User: The target is an HNH endonuclease.

Target sequence: MDTCLKCGGTFKIEDLCKDSRDRRGYRRRCHPCQAAMTKEANRNSDRDSNVTNRKKRDLIREAKSVPCADCGNKFPYYVMDLDHLPEYEKKFQLGKYLQHKLIDIEEELKKCEAVCANCHRFRTHNRGYKIRE

Starting binder: SKRPLTEADERDLGRGIRIFAKQKADEVVEVLEEVRKEVRDPEVSAELLGLFLGRLAPEIADFAEDLAVDIRELQNQ

Predicted starting complex, target first:
């Protein structure tokens, strides 16, 4: 038995949250209190980050919703890649868009062209072929 | 004079890995649902999914390279 520091209740050890970093293997917080704290933290964090993440996702999807710059065919966004043009300095991978600010994504997108997966493989191969010489 | 990674460094790197992994898993689910809803021909469906999955591999490889760079930069602080 041990007490939950949040609510003050007494609980069996199995009813307290696990904590592998504690030598006892648990923390003094019952599951209901942890769930309530997690729910509140998620509510506050999810509201702001969900709106922002949707804007980031939509920005990327819009950038991929154009005909392929190489073959001219229109494909669903999910088979399109954003290819960094070699004349621009890449600051980050657009595949990690959720980890960057919206304004930074907008700036990085100006350095890219949308190409389908097959044409992107050709671009990558042609660039690598010259290095081998 | 490489600086050892702190627990905070490892926590931040782990968070970035989890965000990327969750993002990609969600994209896979969303694409599977969109293909299922909009594509009736199984052969076309398989081709589109193959193309989608084919672009994930290099994206994951690029993420791994970025992670290696991030670790190196942390060690050089």
């Amino acid at each position: 038995m041990d007490t939950c520091l949040k609510c003050g209740g007494t609980f069996k050890i199995e009813d307290l949250c696990k904590d592998s970093r504690d030598r006892r293997g648990y923390r003094r917080r019952c599951h209901p209190c942890q769930a309530a704290m997690t729910k509140e933290a998620n509510r506050n964090s999810d509201r702001d980050s969900n709106v922002t993440n949707r804007k980031k996702r939509d920005l990327i999807r819009e950038a991929k919703s154009v005909p392929c710059a190489d073959c001219g065919n229109k494909f669903p966004y999910y088979v399109m890649d954003l290819d960094h043009l070699p004349e621009y300095e890449k600051k980050f991978q657009l595949g990690k868009y959720l980890q960057h600010k919206l304004i930074d994504i907008e700036e990085e997108l100006k350095k890219c062209e949308a190409v389908c997966a097959n044409c992107h493989r050709f671009r990558t191969h042609n660039r690598g072929y010259k290095i081998r010489e | 004079s490489k600086r050892p990674l702190t627990e905070a460094d490892e926590r931040d790197l782990g968070r970035g890995i989890r965000i990327f992994a969750k993002q990609k898993a969600d994209e896979v689910v969303e694409v599977l649902e969109e293909v299922r809803k909009e594509v009736r021909d199984p052969e076309v469906s398989a081709e589109l999914l193959g193309l989608f999955l084919g672009r994930l591999a290099p994206e994951i490889a690029d993420f791994a390279e970025d992670l290696a760079v991030d670790i190196r930069e942390l060690q050089n602080q």

Reply: All structures and binding effects here are computed rather than measured, so they may be mistaken.

User: The first trial is Arg55→Tyr in binder helix 2. The arginine hydrogen-bonds to the backbone of target Tyr78, rests against Val79 and Asp81, and lies near the like-charged Lys64. Is the variant predicted to bind more poorly?

Reply: Yes, predicted binding is weaker, so the starting binder remains the working design. No reliable pose emerges. A rigid ring probably cannot reproduce arginine's flexible reach to the target backbone.

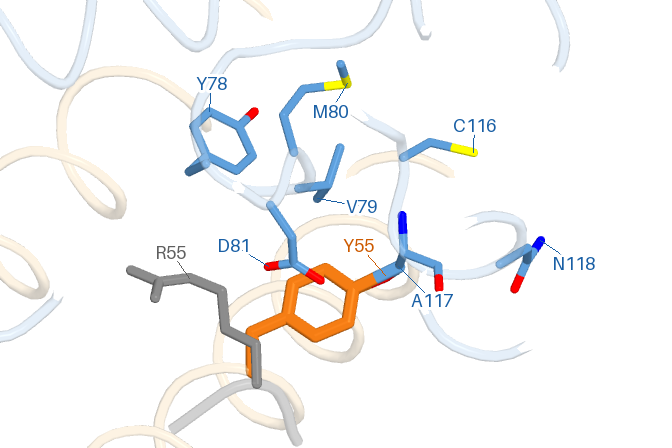
Arg55→Tyr near target Tyr78, Val79 and Asp81, with the old side chain gray, the new one orange and target residues blue. These views use one predicted model apiece and draw its polar contacts as dashes; some don't hold up in repeat predictions, and the text doesn't count them.

User: Are Asp66→Gln and Asp70→Trp, together in helix 2, expected to strengthen binding? Asp66 forms a salt bridge with target Lys96, which Asp70 only grazes.

Reply: No, they are predicted to weaken it and are dropped. The binder's placement becomes uncertain. Removing negative charge beside Lys96 may be responsible, but the two mutations cannot be judged separately.

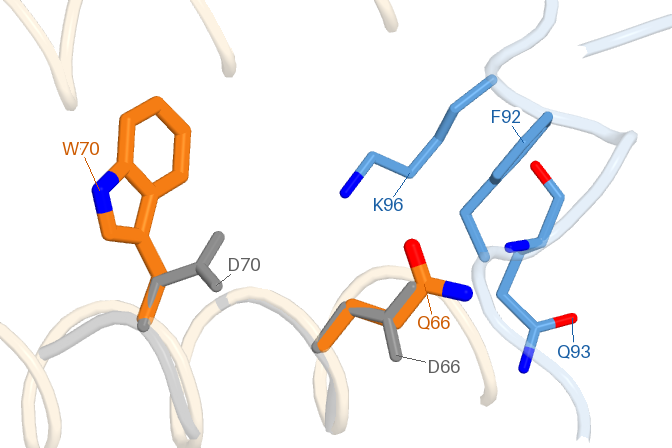
Asp66→Gln and Asp70→Trp, overlaid on the earlier pose, with target Phe92, Gln93 and Lys96.

User: Asp70→Glu alone, at that same fringe of target Lys96: keep or toss?

Reply: Either, as predicted binding is about the same, and Asp70 stays. The glutamate finds no lasting contact, suggesting that a longer acid adds little at this edge.

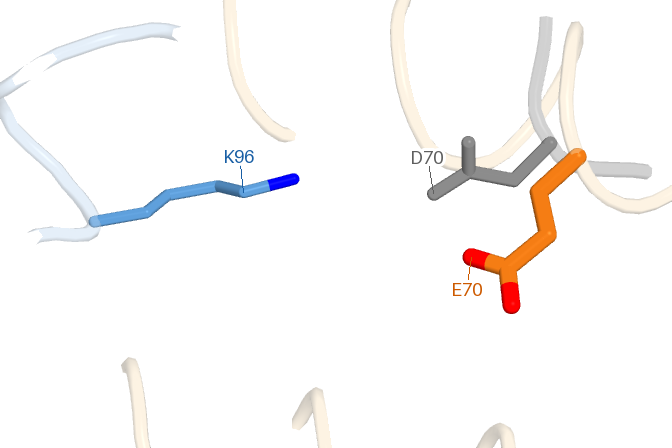
Asp70→Glu with target Lys96.

User: What is your verdict on Phe52→Leu: help, hindrance or neither? This helix 2 phenylalanine lies against target Tyr78.

Reply: A hindrance, by the prediction, so Phe52 stays. The variant has no dependable pose. Leucine is still hydrophobic, but lacks the broad aromatic surface that probably suits the tyrosine.

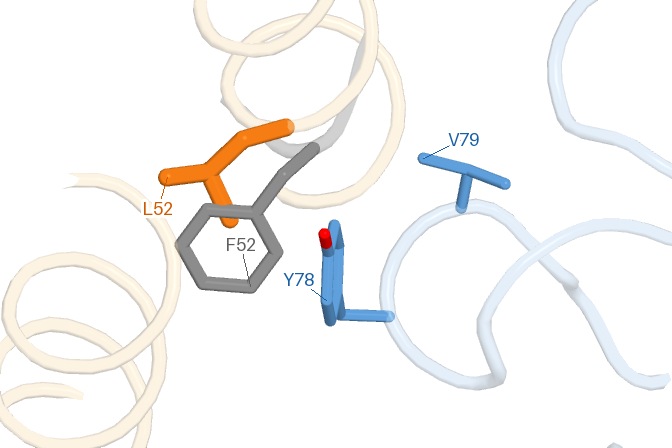
Phe52→Leu with target Tyr78 and Val79.

User: Classify predicted binding after Pro58→Asp as increased, decreased or unchanged. The proline sits in helix 2 without a stable target contact.

Reply: Increased in the prediction, and the mutation enters the working design. Asp58 brushes target Arg121, and binder Asp62 gains a backbone hydrogen bond with target Gln93. Replacing proline may regularize the helix, while an acid likely suits the nearby positive charge.

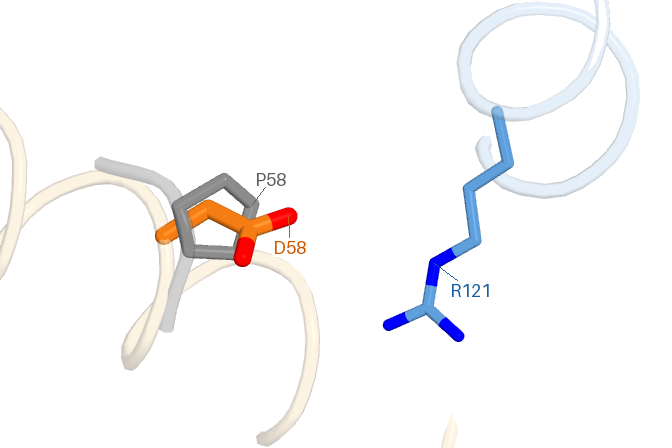
Pro58→Asp with target Arg121.

User: Would you expect Leu51→Glu to loosen the working design's hold? This helix 2 leucine touches target Val79.

Reply: Yes, the modelled hold loosens greatly, and Leu51 stays. The binder cannot be placed with confidence. Pressing a charge against a nonpolar valine probably costs the glutamate its water without offering a partner.

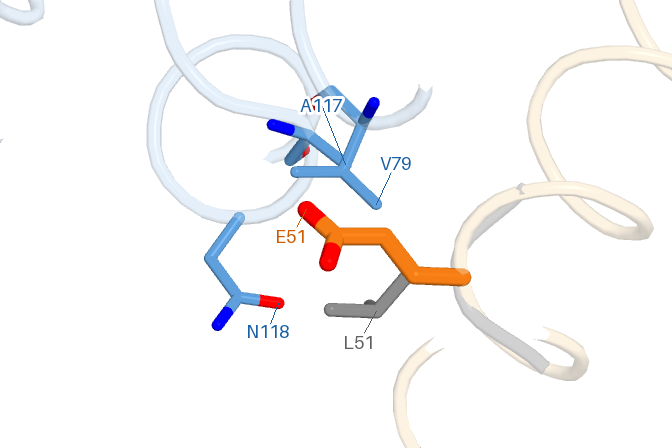
Leu51→Glu, overlaid on the earlier pose, with target Val79, Ala117 and Asn118.

User: Next come Phe20→Ser in helix 1 and Phe63→Asp in helix 2. Both rings lean on target Lys96. Is this variant expected to bind more poorly than the working design?

Reply: Yes, far more poorly in the prediction, so both rings stay. No clear binding arrangement emerges. The phenylalanines likely shelter the lysine's hydrocarbon stem, which small polar residues would do badly, though the loss cannot be assigned to either mutation.

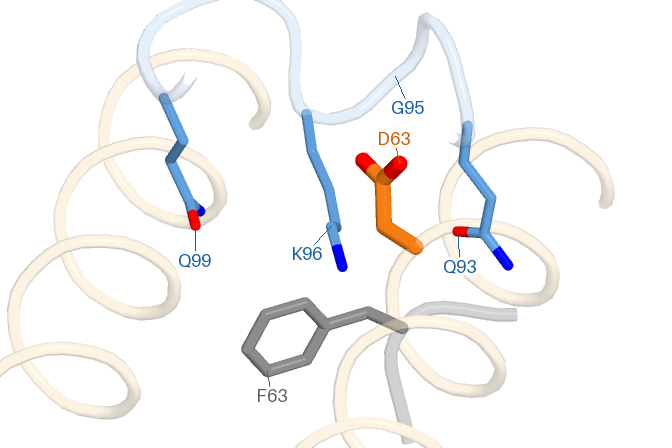
Phe63→Asp, overlaid on the earlier pose, with target Gln93, Gly95, Lys96 and Gln99.

User: Is Glu43→Thr predicted to strengthen binding? The glutamate sits early in helix 2 and has no persistent contact with the target.

Reply: Yes, the predicted gain is large, and Thr43 is carried forward. Threonine makes no lasting contact either, so the contacts do not explain the result. An effect on the binder's own shape is possible.

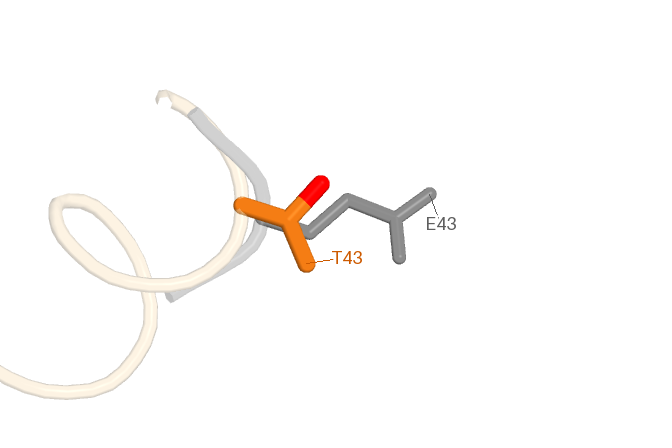
Glu43→Thr, with no target residue near enough to draw.

User: Ile19→Val in helix 1 with Leu51→Pro in helix 2: keep or toss? Ile19 touches target Gln99, and Leu51 now meets target Val79 and Ala117.

Reply: Toss; computed binding worsens sharply, leaving no trustworthy pose. Proline probably distorts the helix and, like glutamate earlier, gives up leucine's nonpolar fit. The shorter side chain at position 19 may also contribute, and the two effects cannot be separated.

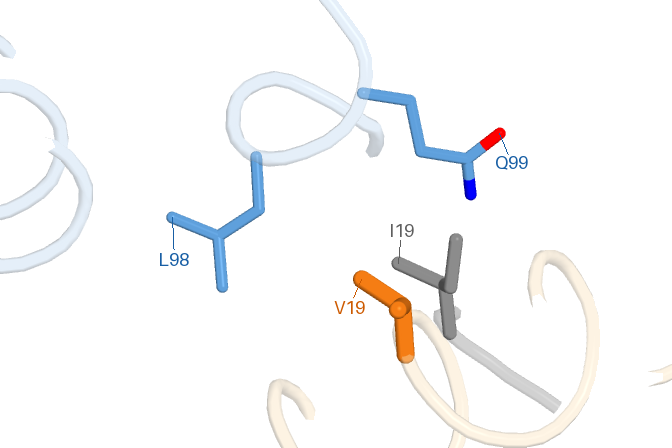
Ile19→Val with target Leu98 and Gln99.

User: Is Arg55→Tyr a help, a hindrance or neither in the current working design? Arg55 now hydrogen-bonds to the backbones of target Tyr78 and Met80, forms a salt bridge with Asp81, and lies along Val79, Met80 and Ala117, still near Lys64.

Reply: A large hindrance to predicted binding, so Arg55 stays. The pose is again unresolved. Neutral tyrosine cannot supply the salt bridge and is unlikely to match the backbone bonds.

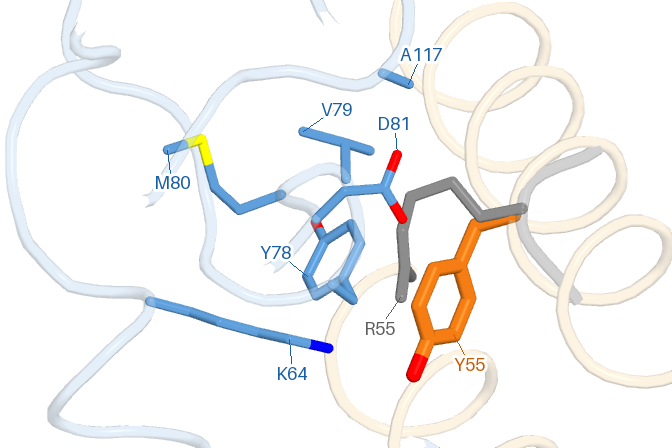
Arg55→Tyr, overlaid on the earlier pose, with target Tyr78, Met80 and Asp81.

User: Classify the computed effect on binding of Glu34→Gln in helix 1. The glutamate forms a salt bridge with target Arg61 and both hydrogen-bonds to and rests on Tyr77.

Reply: Greatly decreased, as modelled, so Glu34 stays. Glutamine still touches Tyr77 but loses the hydrogen bond and salt bridge, and binder Glu30 loses its bridge to target Arg57. Since the shapes are so similar, charge is probably what matters.

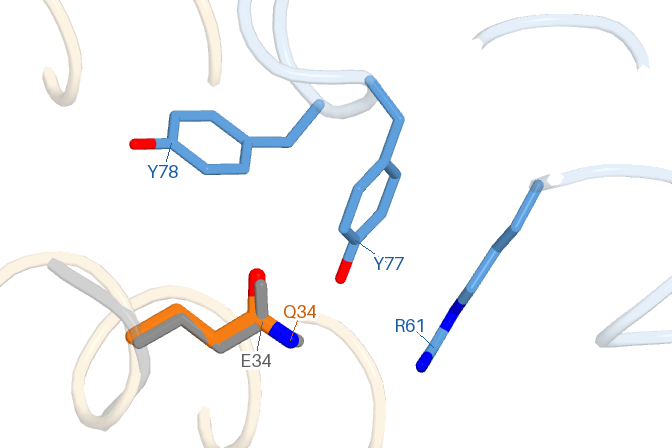
Glu34→Gln with target Arg61, Tyr77 and Tyr78.

User: Would you expect Gly16→Ser with Gly54→Met to loosen the hold? Gly16 in helix 1 makes a backbone hydrogen bond with target Gln99, and Gly54 in helix 2 just reaches target Arg121.

Reply: No, the predicted hold tightens, and both join the working design. Ser16 keeps the backbone bond and adds a side-chain bond to Gln99. Met54 settles against target Ala117 and Arg121, while binder Asp62 gains packing against target Gln93. Both replacements may fill unused space and steady their helices, but neither can be credited alone.

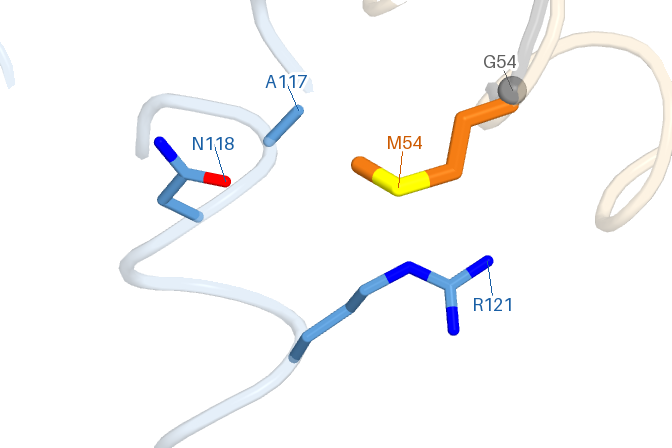
Gly54→Met with target Ala117, Asn118 and Arg121.

User: Is the Gln23→Trp variant predicted to bind more poorly than the working design? This helix 1 glutamine hydrogen-bonds to the backbones of target Gly95 and Leu98 and nestles against Tyr97 and Leu98.

Reply: Yes, predicted binding is much poorer, so Gln23 stays. Tryptophan touches target Asn53, Arg54, Arg57 and Leu98, but the backbone bonds vanish, and binder Ser16 and Ile19 lose their contacts with target Gln99. The bulky ring seems to displace this part of the helix.

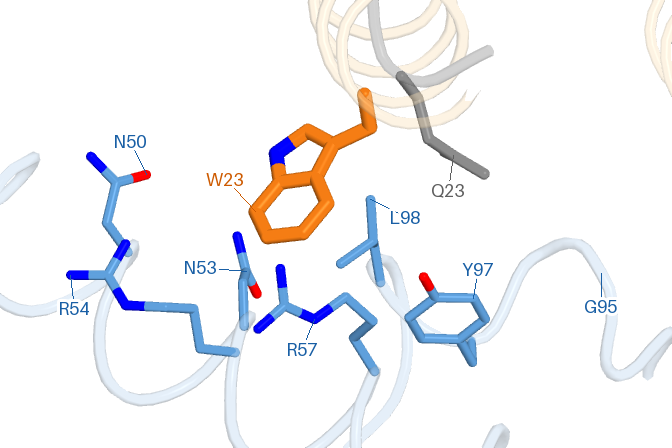
Gln23→Trp with target Asn53, Arg54, Arg57, Gly95, Tyr97 and Leu98.

User: Are Val31→Phe and Leu48→Trp together predicted to strengthen binding? Val31 in helix 1 contacts target Tyr78, and Leu48 in helix 2 contacts target Pro76.

Reply: No, they are expected to weaken it greatly, and neither is kept. Phe31 still meets Tyr78, and Trp48 spreads across target Phe75, Pro76 and Tyr78. However, binder Glu34 shifts its packing from target Tyr77 to Tyr78 and loses its bridge to Arg61. Binder Arg55 loses its bond to target Met80, and binder Asp58 nears the like-charged target Asp81. The added bulk probably pushes polar partners out of alignment.

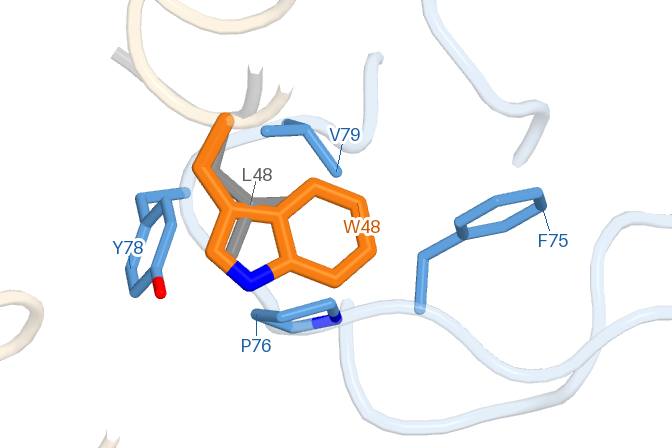
Leu48→Trp with target Phe75, Pro76, Tyr78 and Val79.

User: Val31→Leu alone, at that same contact with target Tyr78: keep or toss?

Reply: Toss; modelled binding falls steeply. Leucine still touches Tyr78, while binder Asp62 loses its packing against target Gln93. The site may prefer a compact residue, but these small contact changes hardly explain so large a loss.

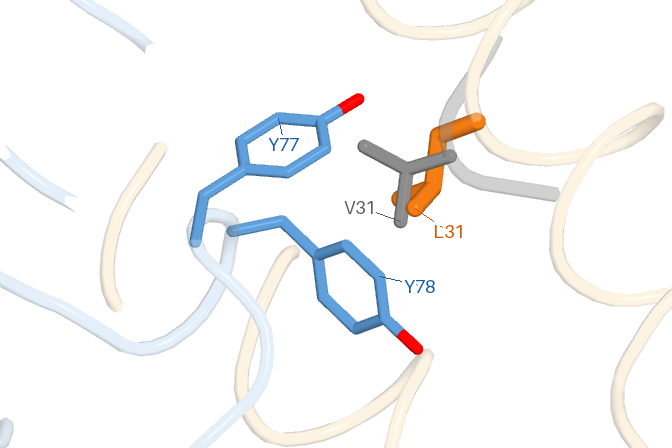
Val31→Leu with target Tyr77 and Tyr78.

User: What is your verdict on Arg55→Ala? The arginine still bonds to the backbones of target Tyr78 and Met80 and pairs with Asp81.

Reply: A hindrance in the prediction, so it is not adopted. Alanine touches only target Val79. Binder Phe20 gains contact with target Gly95, and binder Met54 a backbone bond with target Arg121, but the binder's Glu34 and Asp66 lose their salt bridges and its Asp58 approaches target Asp81. Arginine's reach and charge apparently outweigh any repulsion from target Lys64.

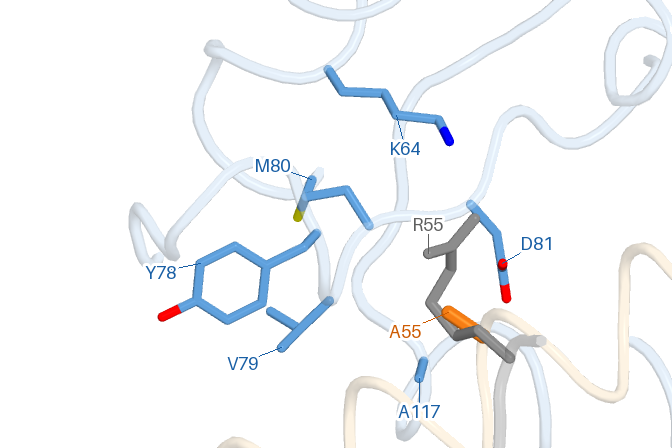
Arg55→Ala with target Lys64, Tyr78, Val79, Met80 and Asp81.

User: Classify the predicted effect on binding of Met54→Ile with Arg55→His. Met54 lies against target Ala117 and Arg121, and Arg55 engages the target stretch from Tyr78 to Asp81.

Reply: Decreased, as computed, so neither is kept. Ile54 retains methionine's partners. His55 hydrogen-bonds to target Asp81 and the Met80 backbone, but lacks the salt bridge and the Tyr78 bond. Binder Glu59 gains a backbone bond with target Gln93, while binder Asp66 loses its bridge and binder Asp58 nears target Asp81. The shorter, mostly neutral histidine may be only a partial substitute, though isoleucine could share the blame.

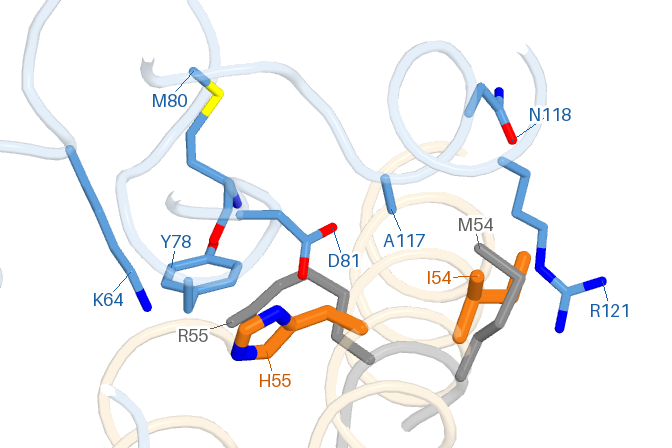
Met54→Ile and Arg55→His with target Tyr78, Met80, Asp81, Ala117 and Arg121.

User: Which design is best overall?

Reply: The one carrying Gly16→Ser, Glu43→Thr, Gly54→Met and Pro58→Asp. It is predicted to bind far better than the start, with a confidently modelled interface in which Asp58 forms a salt bridge with target Arg121.

Final binder: SKRPLTEADERDLGRSIRIFAKQKADEVVEVLEEVRKEVRDPTVSAELLGLFLMRLADEIADFAEDLAVDIRELQNQ

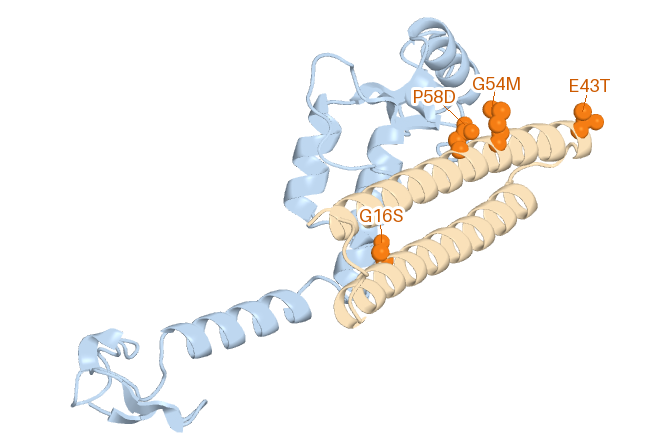
The final complex, with the target pale blue, the binder pale orange and the side chains that differ from the start as orange spheres.

User: What does this target want from a binder?

Reply: The predictions favor arginine at binder position 55, reaching the target backbone and Asp81, glutamate at 34 for target Arg61 and Tyr77, and glutamine at 23 for the backbone of target Gly95 and Leu98. They also favor fitted nonpolar contacts: the binder's compact Val31 and aromatic Phe52 on target Tyr78, its Leu51 on target Val79, and its Phe20 and Phe63 on target Lys96.

Acids at binder positions 58 and 66 appear to suit target Arg121 and Lys96. Binder Ser16 and Met54 are favored as a pair, and Thr43 is favored for reasons the contacts do not reveal.

The predictions argue against an acid or proline at 51, neutralizing 34, replacing Arg55, and adding bulk at 23 or around 31 and 48. Touching more of the target seems a poor trade when it costs well-placed hydrogen bonds and salt bridges.